# Antibody Fv designs against a Veillonella helix-turn-helix regulator

Target, a helix-turn-helix transcriptional regulator from Veillonella (possibly one domain of it): MKKHAKLKGLRNQCDLSQKKVGEQLGITAQAYNSKENGKTQFTYSECLVIRDMLAERLGTTLTIDELFA

Starting Fv, numbered sequentially along each chain: VH: QVQLQQSGPGLVKPSQTLSLTCGISGDSTSFKAYVWNWLRQSPSRGLEWLGRTTLSGGVNNDYAVSMKSRITINPDTSRNQFSLQLNSVTPEDTAVYYCARSINRAGGDPQTYLKVWGRGTLVTVSS VL: QSVLTQPPSASGTPGQRVTISCSGSSSKLENQLVNWYQQVPGKPPKLLIYYDKFRASGVSDRFSGSKSGTSASLAISGLQSEDEADYYCEAFEPSEGEWVFGGGTKLTVL

All structures and changes in binding here are computed, and none is confirmed by measurement.

## Design 1: heavy I103L

With heavy I103L, the binder is predicted to grip the target better. In CDR-H3, isoleucine rests against D52 on a target helix. Leucine keeps that contact and also reaches E56, one turn along. It branches farther from the backbone, which probably lets it lie along the carbon portions of both acidic side chains. This design becomes the incumbent, the best so far and the base for the next change.

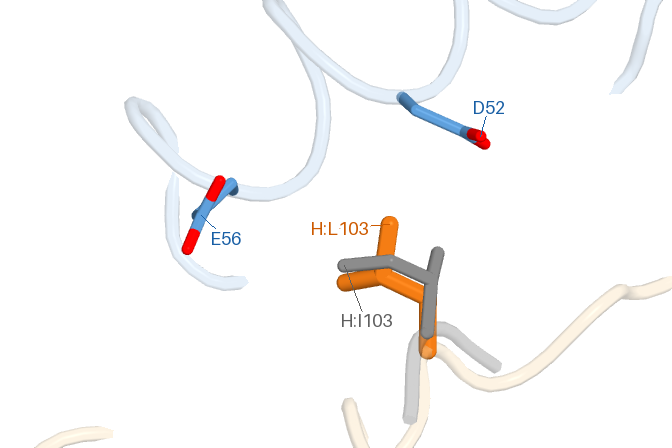
Heavy I103L beside target D52 and E56, with the old side chain gray, the new one orange and target residues blue. Throughout, dashed lines are the polar contacts of just the one model drawn; the text goes by what most predictions agree on, which may be fewer bonds.

## Design 2: heavy R105N

Heavy R105N is a predicted gain for binding. The CDR-H3 arginine presses against target R51, putting two positive charges close together. Neutral asparagine forms a hydrogen bond with R51 instead. Relief of repulsion and the new polar contact plausibly both help. The change joins heavy L103 in the incumbent.

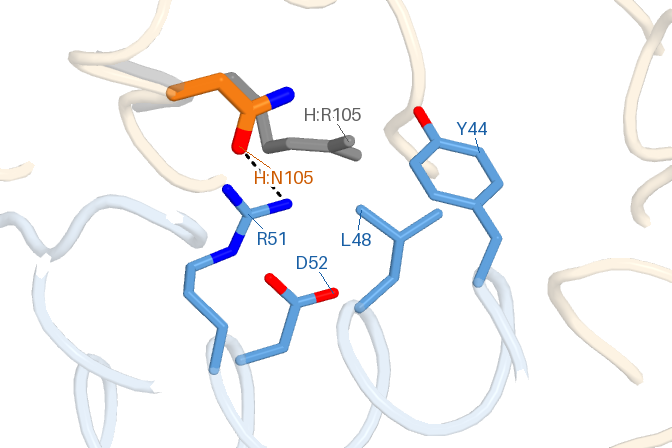
Heavy R105N with target Y44, L48, R51 and D52.

## Design 3: heavy A106L

Checked in silico, heavy A106L looks like a wash. This CDR-H3 alanine touches T61 in a target loop, and leucine extends the contact to T63. The added surface may be too exposed to contribute much. The incumbent keeps alanine.

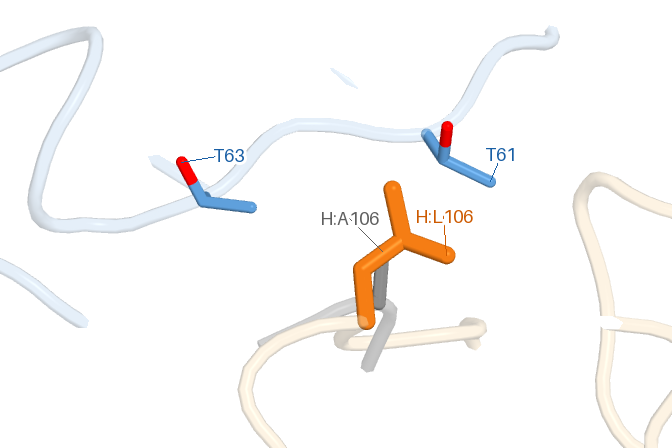
Heavy A106L with target T61 and T63.

## Design 4: heavy L103H

Relative to the incumbent, heavy L103H makes the predicted interaction weaker. Histidine still meets target D52 but gives up E56, and its polar ring finds no hydrogen bond with either acid. Isoleucine also reaches only D52, so spanning both residues seems to be leucine's advantage. Leucine stays.

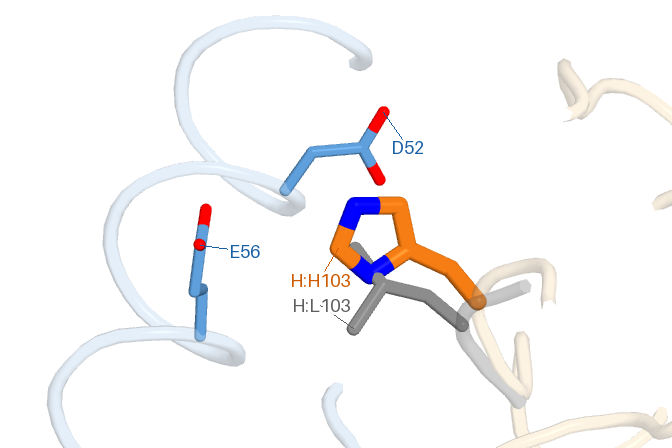
Heavy L103H with target D52 and E56.

## Design 5: heavy N105L

The model estimates that heavy N105L diminishes binding. Leucine lies against target R51 but cannot form asparagine's hydrogen bond. Both are uncharged, which suggests that removing the original positive charge is only part of the benefit, and that R51 prefers a polar neighbour. Asparagine stays.

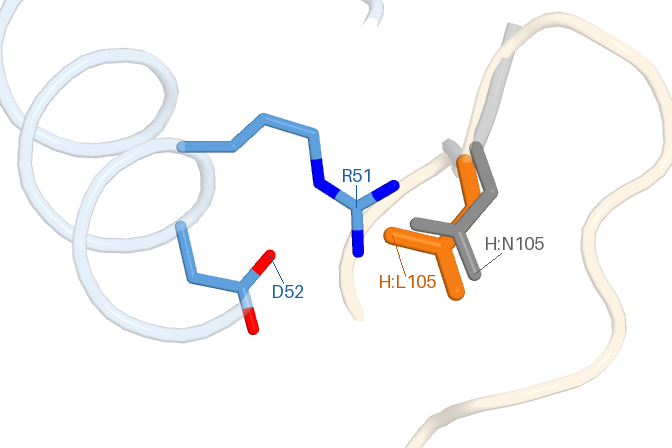
Heavy N105L with target R51 and D52.

## Design 6: heavy D109E

With heavy D109E, the modelled grip on the target is about the same. This CDR-H3 aspartate, hydrogen-bonded to target Y44 in the starting design, forms a salt bridge with target R51 in the incumbent. Glutamate makes the same bridge, so the extra methylene appears to be accommodated without adding anything. The incumbent keeps aspartate.

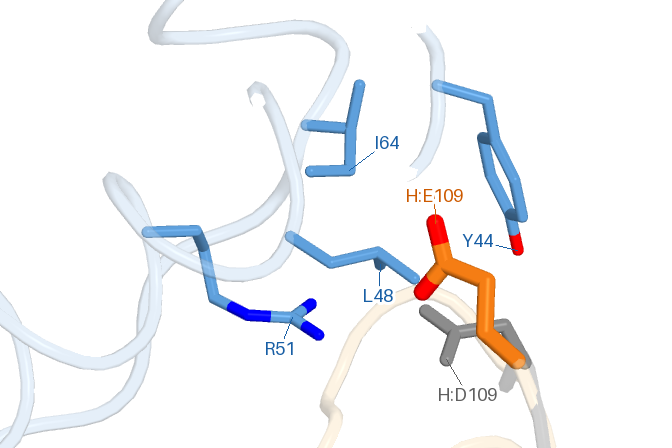
Heavy D109E with target Y44, L48, R51 and I64.

## Design 7: light Y50K

Light Y50K is a computed loss for binding. This framework tyrosine, just before CDR-L2, hydrogen-bonds to target Q24 and sits against target V49. Lysine holds no stable contact, and the backbone hydrogen bond between light R55 and target Q24 disappears too. A flexible, charged chain seems a poor substitute for a ring that presents a hydroxyl while covering a nonpolar residue. Tyrosine stays.

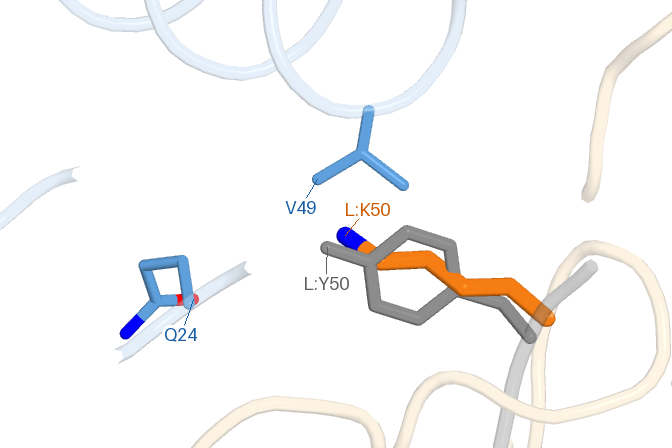
Light Y50K with target Q24 and V49.

## Design 8: heavy D109S

In silico, heavy D109S looks like an even trade. Serine exchanges the salt bridge with target R51 for a hydrogen bond to target Y44, and heavy N105 also loses its bond to R51. Aspartate, glutamate and serine fare alike, so the position apparently accepts several polar contacts and does not require a charge. The incumbent is unchanged.

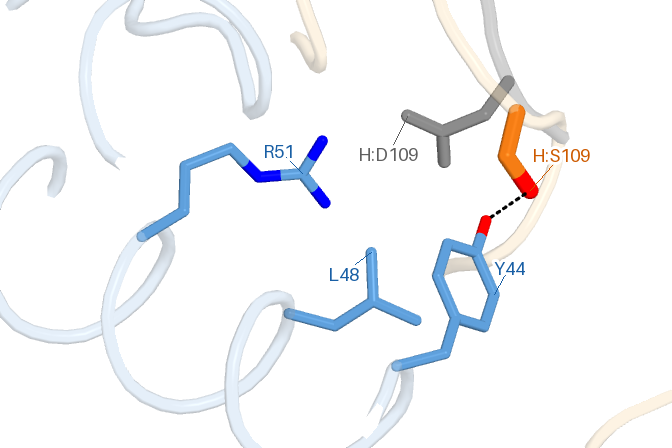
Heavy D109S with target Y44, L48 and R51.

## Design 9: light F54S

Against the incumbent, light F54S makes the predicted interaction much weaker. The CDR-L2 phenylalanine covers target L25, S45 and V49, a largely nonpolar patch spanning two helices. Serine only grazes target Q24 and V49, and light Y50 loses its own contact with V49. The ring probably both fills this patch and supports the packing next door. The change is dropped.

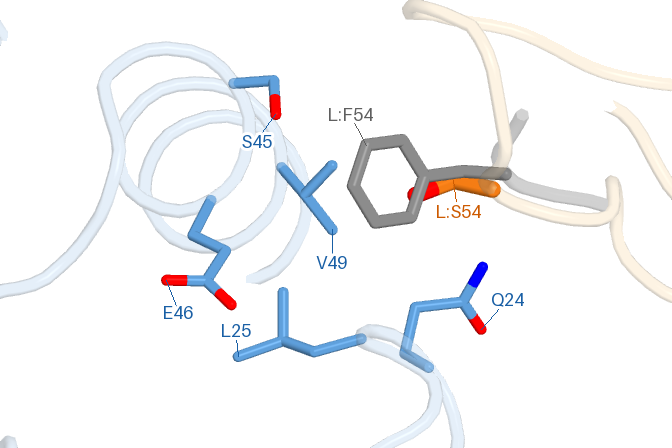
Light F54S with target Q24, L25, S45, E46 and V49.

## Design 10: heavy K115Y

The model estimates that heavy K115Y leaves binding about where it is. Lysine, late in CDR-H3, forms a salt bridge with target E56, while tyrosine hydrogen-bonds to E56 and leans against it. Heavy Y34 gains a hydrogen bond and heavy R101 a salt bridge to the same glutamate, and heavy A33 picks up target G59. Heavy N105, however, loses its bond to target R51. These gains and losses may simply cancel. Lysine stays.

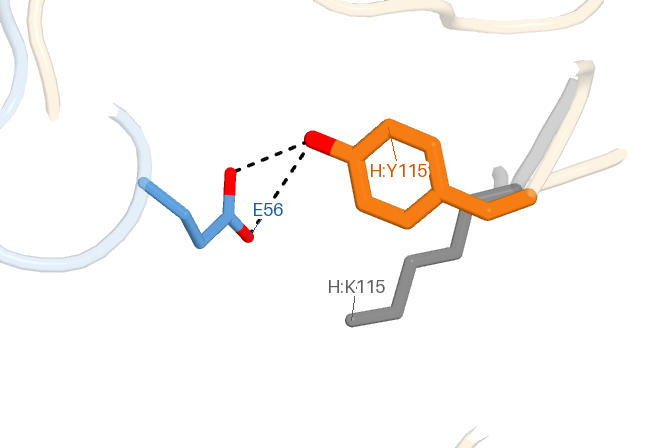
Heavy K115Y with target E56.

## Design 11: heavy Q111H/light F54Y

With heavy Q111H/light F54Y, the binder is expected to hold the target more tightly. In CDR-H3, glutamine touches only target L48. Histidine keeps that contact, and adds both packing and a hydrogen bond with target Y44. On the light chain, tyrosine preserves phenylalanine's coverage of target L25, S45 and V49 and adds a hydrogen bond to S45.

Each new side chain combines a flat ring with a polar group, which suits a surface mixing nonpolar residues and hydroxyls. Neither change is tested alone, so the credit cannot be divided. Both enter the incumbent.

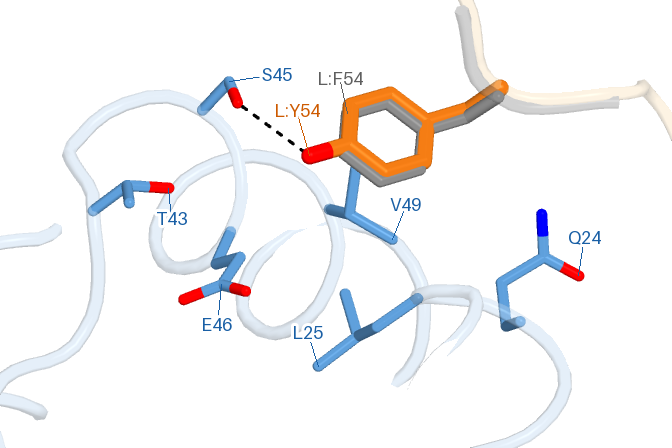
Light F54Y with target Q24, L25, T43, S45, E46 and V49.

## Design 12: light Y54R

Light Y54R is a large predicted loss for binding. Arginine hydrogen-bonds to target S45 and to the backbone of target L25, and still touches V49, but it no longer packs against L25 or S45. Phenylalanine serves here with no hydrogen bond at all, so ring coverage appears to matter more than polar contacts. Placing a charge on this patch may add to the cost. Tyrosine stays.

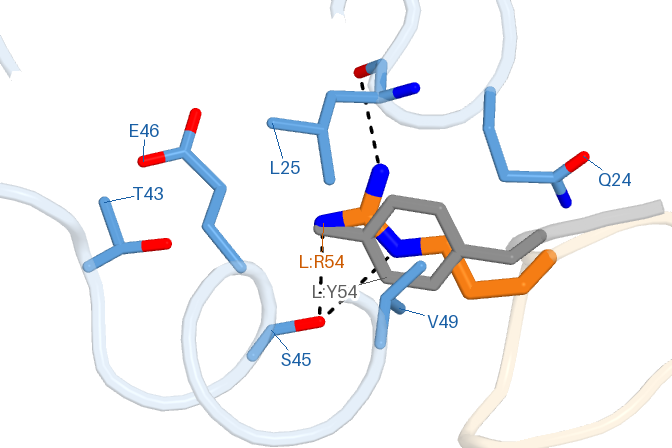
Light Y54R with target Q24, L25, T43, S45, E46 and V49.

## Design 13: light Y50D

Checked in silico, light Y50D looks like a major downgrade. Aspartate loses the hydrogen bond to target Q24 and only brushes target V49. Lysine also falls short here, so the likely problem is the missing tyrosine, whose reach and ring neither charged residue reproduces. The incumbent is unchanged.

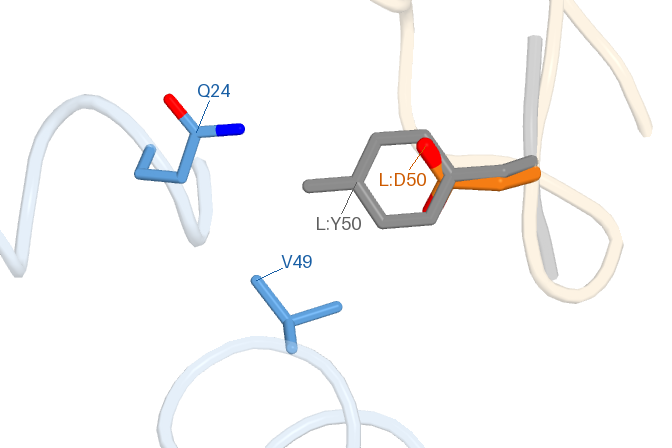
Light Y50D with target Q24 and V49.

## Design 14: light Y51E

Relative to the incumbent, light Y51E makes the computed interaction far weaker. This CDR-L2 tyrosine lies against target L48 and D52 and hydrogen-bonds to D52. The model cannot place the glutamate variant reliably, so its contacts are unknown. One plausible explanation is that it removes both the ring and a hydrogen-bond donor while bringing a negative charge next to D52. Tyrosine stays.

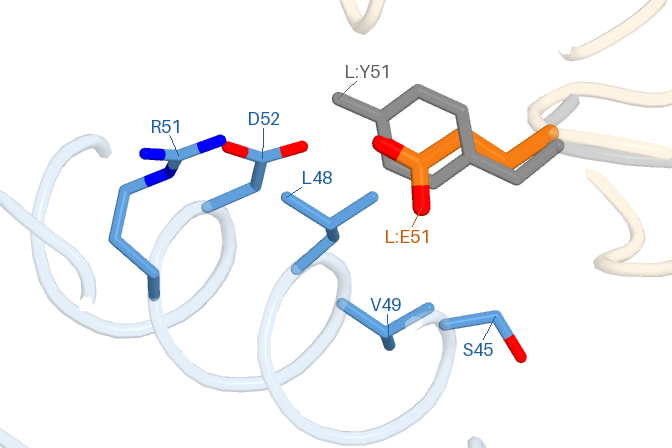
Light Y51E laid onto the earlier design's pose, with target S45, L48, V49, R51 and D52.

## Design 15: heavy H111V/light Y54L

The model estimates that heavy H111V/light Y54L sharply diminishes binding. The pair removes the histidine that engages target Y44 and L48 and the tyrosine that covers target L25, S45 and V49. Neither aliphatic replacement can form a side-chain hydrogen bond or offer a flat face. The resulting pose is too uncertain to read contacts from, and the loss cannot be assigned to either change. Both are dropped.

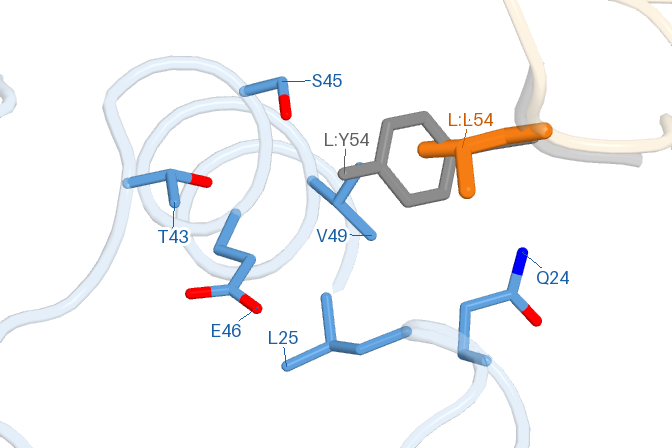
Light Y54L with target Q24, L25, T43, S45, E46 and V49.

## Design 16: light Y54T

With light Y54T, the binder is predicted to grip the target far worse. Threonine touches target Q24 and V49 but loses L25 and S45, including the hydrogen bond. Like serine, it offers a hydroxyl on a side chain that is probably too short to span the patch. Tyrosine stays.

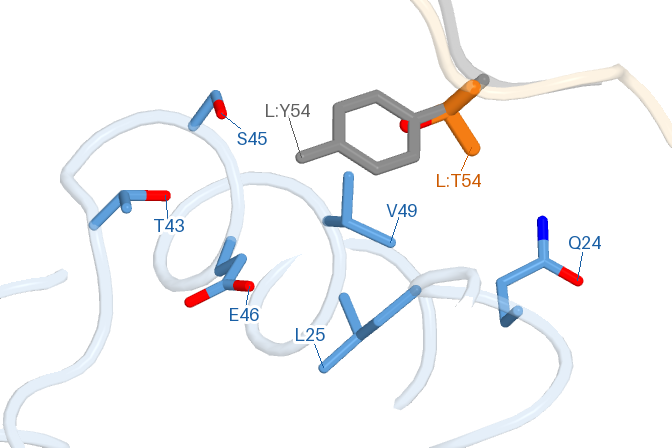
Light Y54T with target Q24, L25, T43, S45, E46 and V49.

## The final design

Design 11 is the best overall, carrying heavy I103L/R105N/Q111H and light F54Y. Its predicted binding is far better than that of the starting Fv, and its interface is modelled with confidence.

Final sequence: VH: QVQLQQSGPGLVKPSQTLSLTCGISGDSTSFKAYVWNWLRQSPSRGLEWLGRTTLSGGVNNDYAVSMKSRITINPDTSRNQFSLQLNSVTPEDTAVYYCARSLNNAGGDPHTYLKVWGRGTLVTVSS VL: QSVLTQPPSASGTPGQRVTISCSGSSSKLENQLVNWYQQVPGKPPKLLIYYDKYRASGVSDRFSGSKSGTSASLAISGLQSEDEADYYCEAFEPSEGEWVFGGGTKLTVL

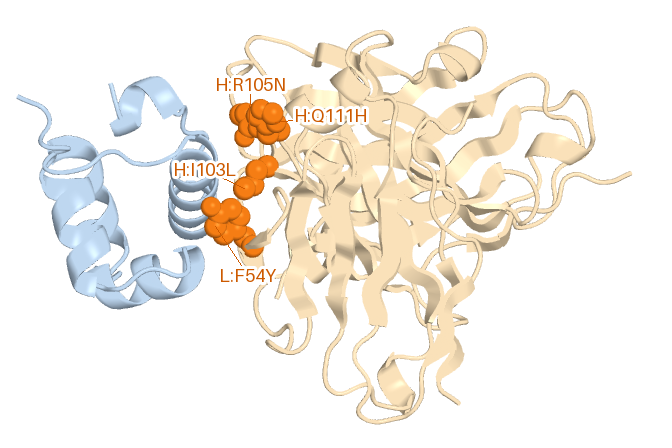
The final complex, with the target pale blue, the binder pale orange and the side chains that differ from the start as orange spheres.

## What this target wants from a binder

The predictions favor three light-chain aromatics as the core of the interface. Light 54 needs a ring over target L25, S45 and V49, with tyrosine adding a hydrogen bond to S45. Light Y50 links target Q24 and V49, and light Y51 covers target L48 while bonding to D52.

In CDR-H3, they favor leucine at heavy 103 across target D52 and E56, and neutral, polar asparagine at heavy 105 beside target R51. Histidine at heavy 111 suits target Y44 and L48, although its benefit is seen only together with light Y54. Heavy 106, 109 and 115 tolerate the alternatives tried, with no predicted gain even where contacts are added.

The predictions argue against small or charged replacements for the light-chain rings, histidine at heavy 103, and a positive or purely nonpolar side chain at heavy 105. Overall, they favor keeping the target's nonpolar surface covered and adding hydrogen bonds where that coverage is preserved.